# Side-chain swaps in a nanobody against an Asticcacaulis endonuclease domain

The surface in question belongs to an endonuclease domain-containing protein from Asticcacaulis machinosus. It spans helices, a stretch of strand and a loop, mixing charged, polar and hydrophobic side chains. The binder is a 113-residue nanobody.

Target sequence: MTNDMRCAAKALRADMSLPEMLVWTRLKQRIIGRPVFRRQYPIGPYVADFYCSRARLVIEIDGMAHDIGDRPERDIIRDKWLRDKGLEVYRIQATDVLANPVEVVEGIIVVTLNRLKLFTP

Starting nanobody: DVQLVESGGGLVQPGGSLRLSCAASESSFSNYYMAWYRQGPGEQRELVAVISGSGETLYADSVKGRFTISRDNAKNMVYLLMSNLRPEDTAVYYCNRPGGRPWGQGTQVTVSS

In silico complex, binder last:
């Protein structure tokens, strides 16, 4: 059974989309030097897919099945609200996660660690 | 699907400069982080520089102070200005969204005397 198949089974049990589970499985690991992330974290009127408070970084997976309606316009309003609060949005395509979750998570970690330099003396 | 076309590579002497370009076909380009990667002979592809949609930049330690990433959202272009090039910068350079697929063909940079 591939790692993707194991994640699909876990996502079904946790009521979590496959792209979300593929990212979360890798982000939640306790590795020295890795920033701490929260999943499904409420921020004002919104719920972030993943969030790192120290880096002030919201991570959003686009193209998941639960997204409906006027998505581009809602994204503009949401992202502006978040940025007005000092947060940055790192937007990821679900198809990128499905194709190469390891590289996606590596990108998340690099962006997060470099943003931490902006907020720590 | 996004198509990515890298250009601007070439042969350059140590200490020289090159400017790489990346043309992307993505219509919502300004919403995404874009990145440059490189892959040297027998090596894995490594992240070199990242730029957010708003223009915030991040660099690998090996290139900090020598490379500058920039973007032109109106033209869907990403650039990498490489200065003070060293032989260890020799690689095929690729642009993409971090973790994105597919990859373009890349552009070869060769630094040798």
């Amino acid at each position: 059974m591939t790692n993707d198949m194991r994640c699909a089974a876990k996502a079904l049990r946790a009521d979590m989309s496959l792209p979300e589970m593929l990212v979360w499985t890798r982000l939640k690991q306790r590795i020295i030097g890795r920033p701490v992330f929260r999943r499904q974290y409420p921020i004002g009127p919104y719920v972030a897919d993943f969030y790192c408070s120290r880096a002030r970084l919201v991570i959003e997976i686009d193209g998941m099945a639960h997204d409906i309606g006027d998505r581009p316009e809602r994204d503009i309003i949401r992202d502006k609200w978040l940025r007005d609060k000092g947060l940055e949005v790192y937007r990821i395509q679900a198809t990128d996660v499905l194709a190469n979750p390891v590289e996606v998570v590596e990108g998340i970690i690099v962006v997060t660690l470099n943003r931490l330099k902006l907020f720590t003396p | 699907d996004v198509q990515l076309v890298e250009s601007g590579g070439g042969l350059v002497q140590p200490g020289g400069s090159l400017r790489l370009s990346c043309a992307a076909s993505e219509s919502s380009f300004s919403n995404y982080y874009m990145a440059w990667y490189r892959q040297g002979p027998g090596e894995q592809r490594e992240l070199v520089a990242v730029i957010s949609g708003s223009g915030e930049t991040l660099y690998a330690d090996s290139v900090k102070g020598r490379f500058t990433i920039s973007r032109d959202n109106a033209k869907n272009m990403v650039y990498l200005l490489m200065s003070n090039l060293r032989p260890e910068d020799t690689a095929v350079y690729y642009c993409n969204r971090p973790g994105g697929r597919p990859w373009g063909q890349g552009t070869q940079v060769t630094v040798s005397s």

Every structure and outcome here comes from computation, so affinity is predicted and never measured. Numbering runs sequentially along each chain, without an antibody scheme. All swaps are in the binder, and each design is built on and compared with the current lead, initially the starting nanobody.

## Design 1: Y32R and G99S

What happens when Y32R puts a positive charge in CDR1 and G99S adds a hydroxyl to CDR3?

Result: Predicted affinity falls. Neither the starting nanobody nor this variant settles reliably on the target, so there are no dependable contacts to explain the drop. The starting sequence remains the current lead.

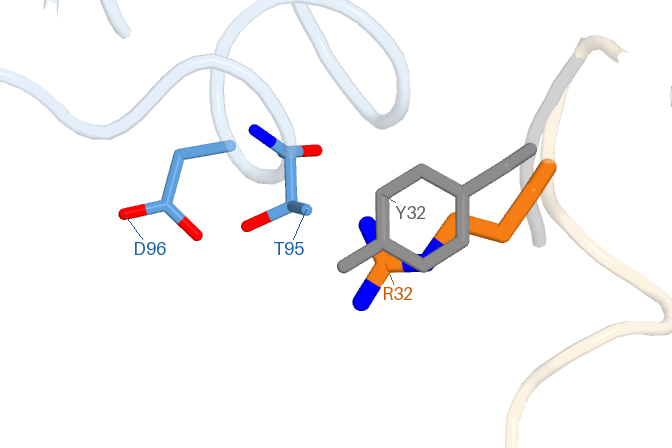
Y32R near target T95 and D96, with the old binder laid onto the new pose; close-ups show old side chains in gray, new ones in orange and target residues in blue. The close-ups each come from a single predicted structure, whose polar contacts are dashed; the description keeps to bonds found in a majority of the models.

## Design 2: S28N and E56L

How does the binder fare with S28N, an amide in CDR1, and E56L, a hydrocarbon replacing an acid in CDR2?

Result: The pair lowers predicted affinity and is dropped. The binder's placement is still uncertain, so the loss cannot be traced to either position.

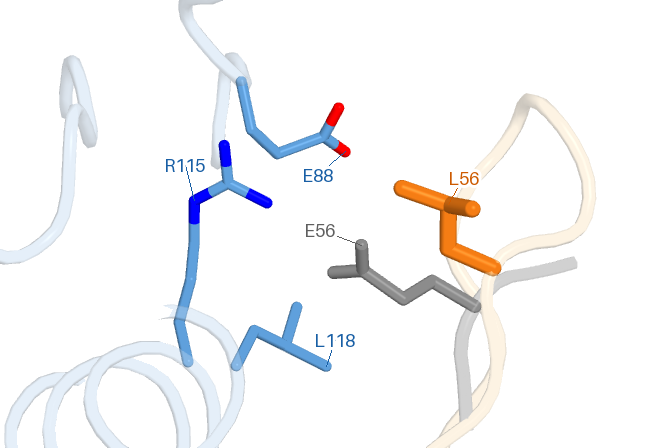
E56L with target E88, R115 and L118.

## Design 3: R97S and P98A

What if R97S removes a charge from CDR3 while P98A frees the backbone beside it?

Result: Predicted affinity falls, and the current lead stands. The loop may become more flexible, but with no trustworthy arrangement before or after, contacts offer no explanation.

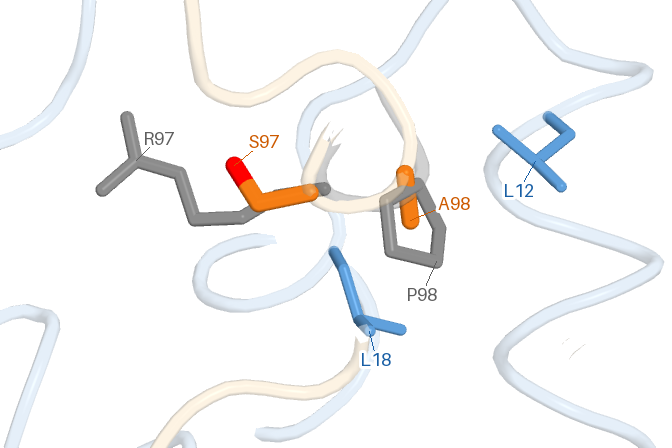
R97S and P98A near target L12 and L18, with the old binder laid onto the new pose.

## Design 4: S30G and L58Y

What comes of trimming CDR1 with S30G and giving CDR2 an aromatic ring with L58Y?

Result: Predicted affinity rises sharply. The binder now takes a well-defined position, with its Y58 lying against target N114 and R115, while its G30 makes no lasting contact. A tyrosine offers a broad face to amide and arginine side chains, which plausibly anchors CDR2 on this helix. Glycine could also help by letting CDR1 bend, so the credit stays shared. Both swaps enter the current lead.

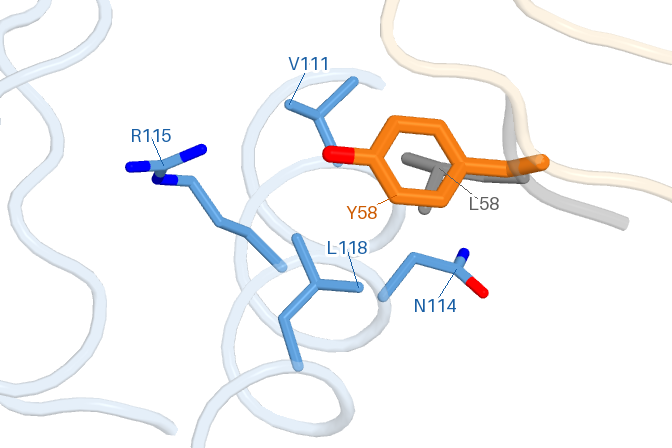
L58Y with target V111, N114, R115 and L118.

## Design 5: Y32Q and R101F

Does it matter if CDR1 loses a ring through Y32Q and CDR3 gains one through R101F?

Result: There is a large fall in predicted affinity. In the current lead, binder Y32 hydrogen-bonds to target D62 and rests against R91, I92 and Q93, while binder R101 leans on target N100. The variant has no reliable placement. Glutamine covers less surface than tyrosine, and phenylalanine lacks arginine's polar tip; either could contribute. Neither is kept.

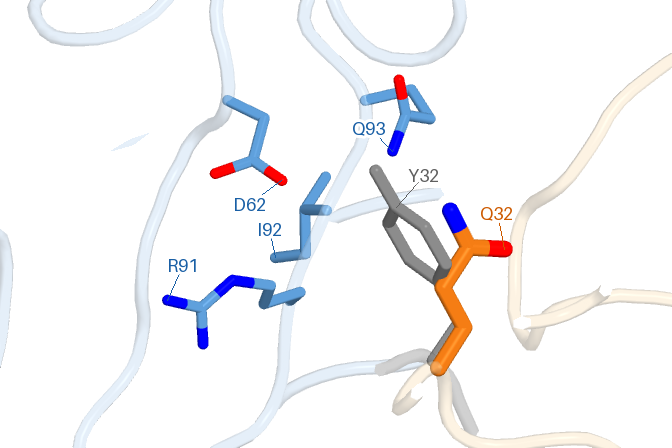
Y32Q with target D62, R91, I92 and Q93.

## Design 6: R97L

What does R97L, an uncharged side chain in CDR3, do on its own?

Result: Predicted affinity falls steeply, and the swap is discarded. Binder R97 forms a salt bridge with target D96, which leucine cannot reproduce, and the variant no longer docks convincingly. Since nothing else changes, the arginine itself matters, most likely through that charge pair.

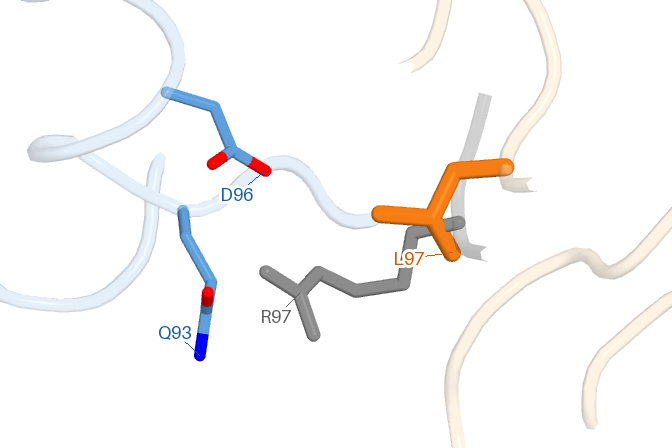
R97L with target Q93 and D96.

## Design 7: Y32D

How does a lone acid in CDR1, Y32D, compare with the tyrosine?

Result: It brings a large fall in predicted affinity. The modelled complex becomes uncertain without the ring that lies along target R91 to Q93 and the hydroxyl that bonds to D62. Aspartate may also put negative charge too near that target acid. The current lead is unchanged.

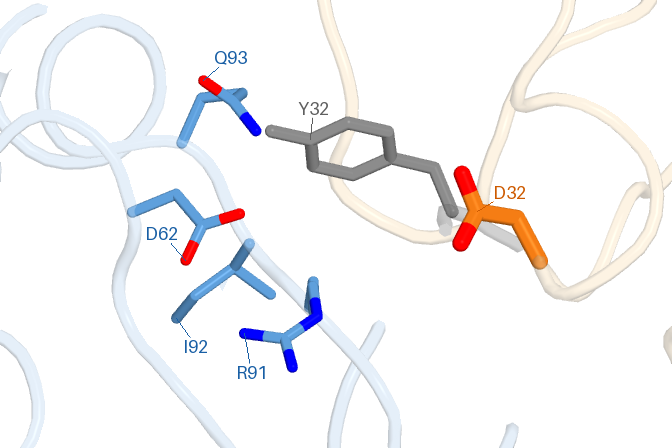
Y32D with target D62, R91, I92 and Q93.

## Design 8: N31L and Y32K

What follows when neighboring CDR1 positions become hydrophobic and positive, through N31L and Y32K?

Result: Predicted affinity rises. Binder N31 only grazes target P72, D75, I76, D79 and R91, whereas L31 settles against I76, a natural hydrophobic match. Binder K32 keeps none of the tyrosine's contacts and finds no stable partner, so the ring is dispensable in this setting.

The interface also shifts. Binder Y33 gains a hydrogen bond to target E88, and binder L47 and V50 meet target V110 and V111, respectively. Binder S52 and S54 lose their hydrogen bonds to E88, and S54 leaves target R83. The gain may reflect this reseating as much as either side chain. The pair joins the current lead.

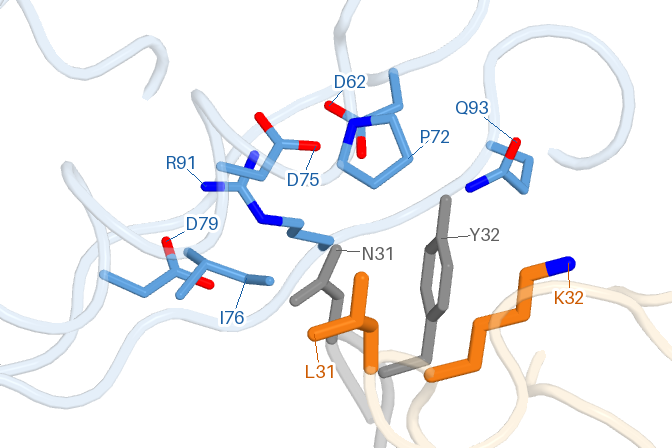
N31L and Y32K with target D62, P72, D75, I76, D79, R91 and Q93.

## Design 9: Y33R and Y59K

What do two positive charges do, Y33R in CDR1 and Y59K in CDR2?

Result: Down goes predicted affinity, by a wide margin. Binder Y33 hydrogen-bonds to target E88 and fits against E88, Y90 and V111; binder Y59 bonds to target N114 through its backbone. The variant cannot be placed with confidence. A long cation may suit the partly hydrophobic surroundings of position 33 poorly, despite the nearby acid, though Y59K could share the blame. Both are dropped.

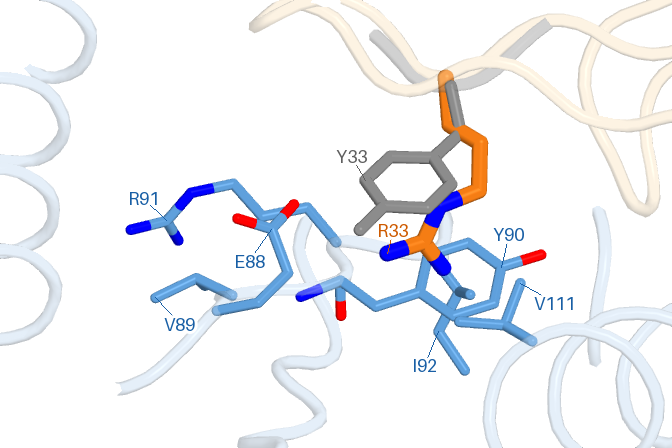
Y33R laid onto the earlier design's pose, with target E88, V89, Y90, R91, I92 and V111.

## Design 10: Y33K and P98F

How does Y33K in CDR1 work alongside P98F, a bulky ring in CDR3?

Result: Predicted affinity falls heavily, so the current lead holds. Binder Y33 and P98 both touch target Y90, and replacing them leaves the docking unresolved. Lysine may share arginine's difficulty at position 33, while phenylalanine may crowd Y90 or loosen the loop. These effects cannot be separated.

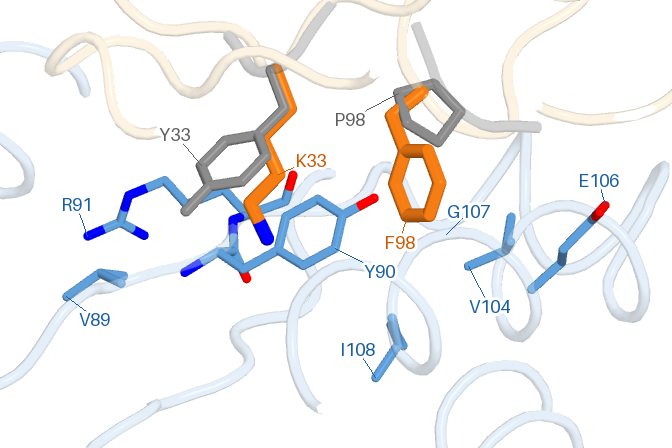
Y33K and P98F laid onto the earlier design's pose, with target V89, Y90, R91, V104, E106, G107 and I108.

## Design 11: S28F and L31S

What if hydrophobic bulk moves along CDR1, through S28F and L31S?

Result: A large fall in predicted affinity follows. Binder S28 just brushes target P72, and binder L31 sits against target I76; the variant has no dependable position. Serine probably cannot replace leucine's hydrophobic contact, but the added phenylalanine might also interfere. Neither swap goes forward.

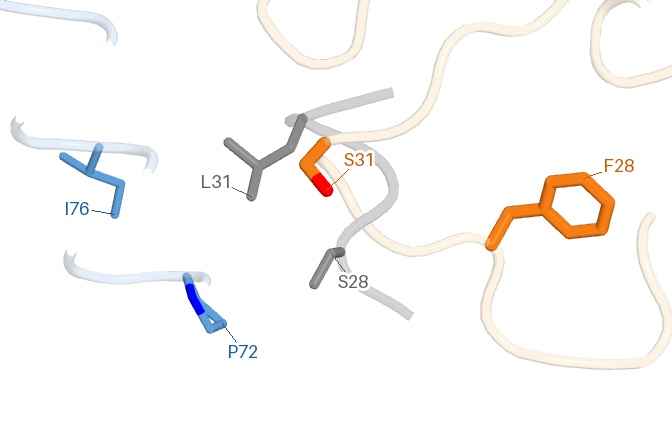
S28F and L31S with target P72 and I76.

## Design 12: V50P and G99Q

What is the effect of V50P in CDR2 together with G99Q in CDR3?

Result: Predicted affinity falls far below that of the current lead, which stays. Binder V50 contacts target V111, and binder G99 skims target D96, N100, E103 and V104. After the swaps, no clear arrangement emerges. Proline may distort the backbone, and glutamine may need more room than glycine leaves.

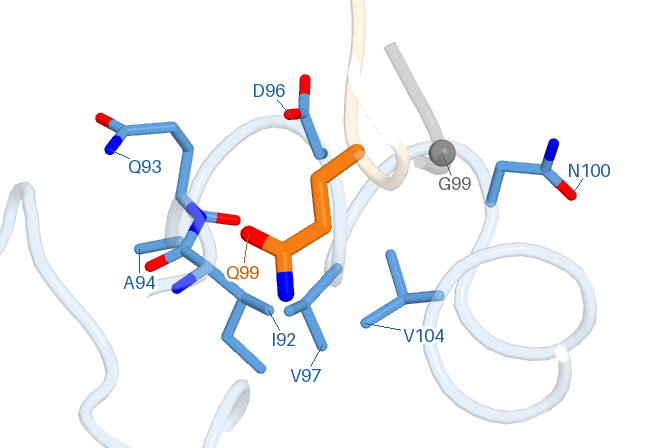
G99Q laid onto the earlier design's pose, with target I92, Q93, A94, D96, V97, N100 and V104.

## Design 13: Y33N

What does a short, neutral amide do in CDR1, as Y33N?

Result: The swap raises predicted affinity. Binder Y33's contacts with target E88 and V111 give way to N33, which nestles against target Y90 and hydrogen-bonds to both Y90 and the backbone of R91. Asparagine can donate and accept hydrogen bonds at short range, which seems to suit this strand better than the longer side chains tried.

Elsewhere, binder S52 meets target Y90 and binder S54 regains its bond to E88. Binder V50 leaves target V111, and binder E56 loses a salt bridge with target R115. Y33N is carried into the current lead.

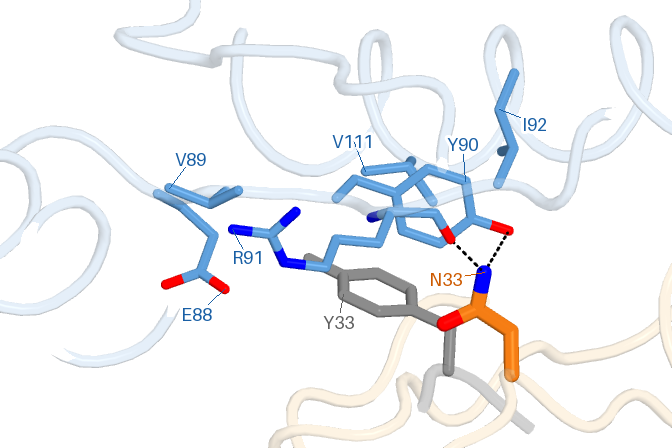
Y33N with target E88, V89, Y90, R91, I92 and V111.

## Design 14: S54R and G99D

How do opposite charges fare, with S54R in CDR2 and G99D in CDR3?

Result: Predicted affinity falls sharply, and the pair is set aside. Binder S54 hydrogen-bonds to target E88, and the backbone of binder G99 bonds to target N100. The variant's position is no longer clear. Aspartate adds bulk and negative charge near target D96 and E103, a plausible conflict, though this design alone cannot single it out.

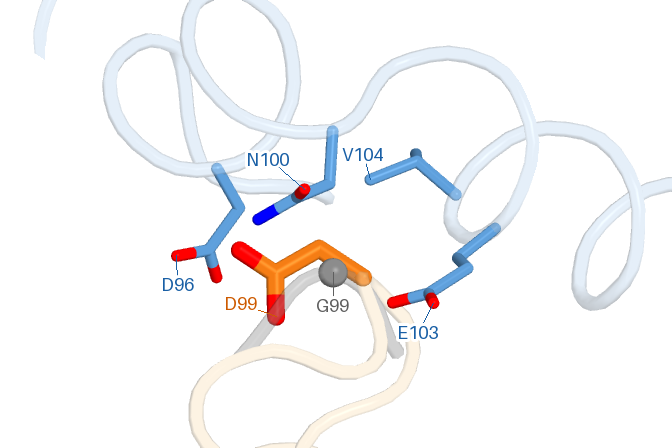
G99D laid onto the earlier design's pose, with target D96, N100, E103 and V104.

## Design 15: S54R

What does S54R in CDR2 do by itself?

Result: Predicted affinity holds about level. The serine's hydrogen bond to target E88 becomes a salt bridge, but binder R54 also presses against the like-charged target R83, and binder S52 loses touch with target Y90. These effects seem to cancel, and the current lead keeps S54. The comparison points to G99D, alone or in combination, as the source of the previous fall.

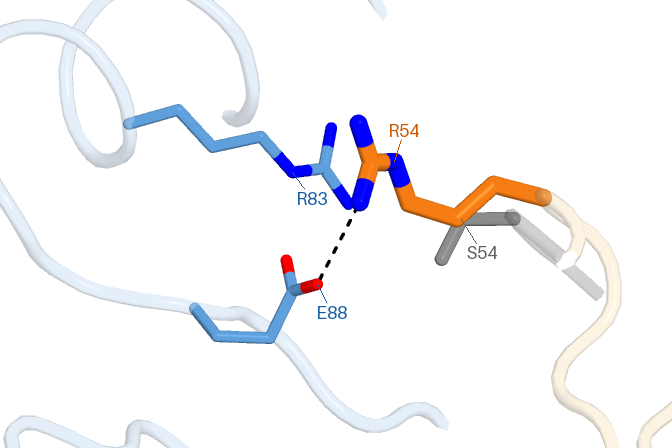
S54R with target R83 and E88.

## Design 16: S52G and Y59F

What happens when CDR2 sheds two hydroxyls, through S52G and Y59F?

Result: Predicted affinity falls. Binder S52 rests against target Y90, whereas G52 has no persistent contact. Binder F59 preserves the backbone hydrogen bond to target N114, which needs no side-chain hydroxyl. The loss at position 52 is thus the likelier cause, though it is not tested alone. Neither swap is kept.

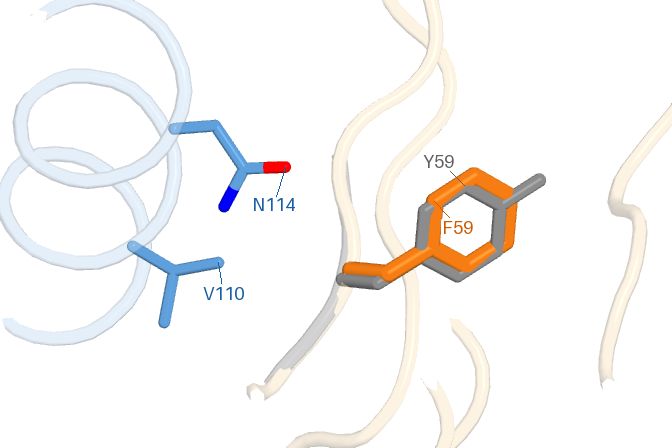
Y59F with target V110 and N114.

## The resulting binder

Design 13 is the best overall, carrying S30G, N31L, Y32K, Y33N and L58Y. Its predicted affinity is far above the starting nanobody's, and its interface is modelled with confidence.

Final nanobody: DVQLVESGGGLVQPGGSLRLSCAASESSFGLKNMAWYRQGPGEQRELVAVISGSGETYYADSVKGRFTISRDNAKNMVYLLMSNLRPEDTAVYYCNRPGGRPWGQGTQVTVSS

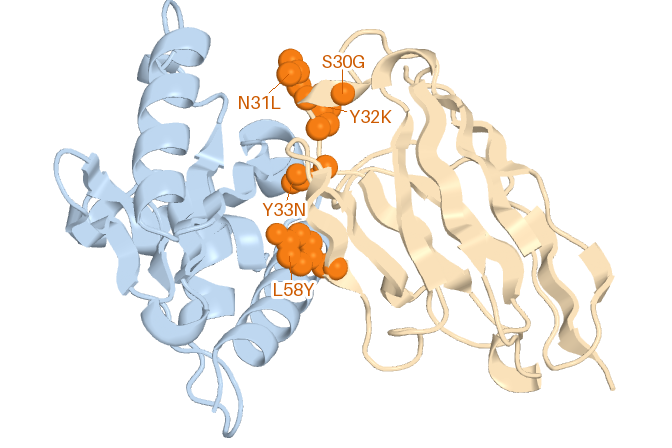
The whole final complex, with the target pale blue, the binder pale orange and side chains that differ from the start as orange spheres.

## What this target wants

Along the target's strand, the predictions favor compact side chains. Binder N33 bonds to target Y90 and the R91 backbone, binder V50 and S52 also meet Y90, and binder S54 bonds to target E88.

On the neighboring helix, they favor aromatic and hydrophobic cover: binder Y58 over target V111, N114 and R115, and framework L47 against target E106 and V110. The backbones of binder L47 and Y59 bond to E106 and N114, respectively. Framework D61 pairs with target K117, although binder K64 brings a like charge close by.

In CDR3, they favor positive charges around a glycine. Binder R97 pairs with target D96, binder R101 pairs with target E103 and bonds to N100, and the G99 backbone also bonds to N100. In CDR1, L31 and K32 are favored as a pair, though neither is among the final interface's main contacts.

The clearest things to avoid, each tested alone, are leucine in place of binder R97 and aspartate in place of Y32. Long cations at binder position 33, any side chain at 99 and glycine at 52 also look unfavorable, but appear only in paired swaps. A new salt bridge beside a like charge, as at position 54, brings no predicted gain.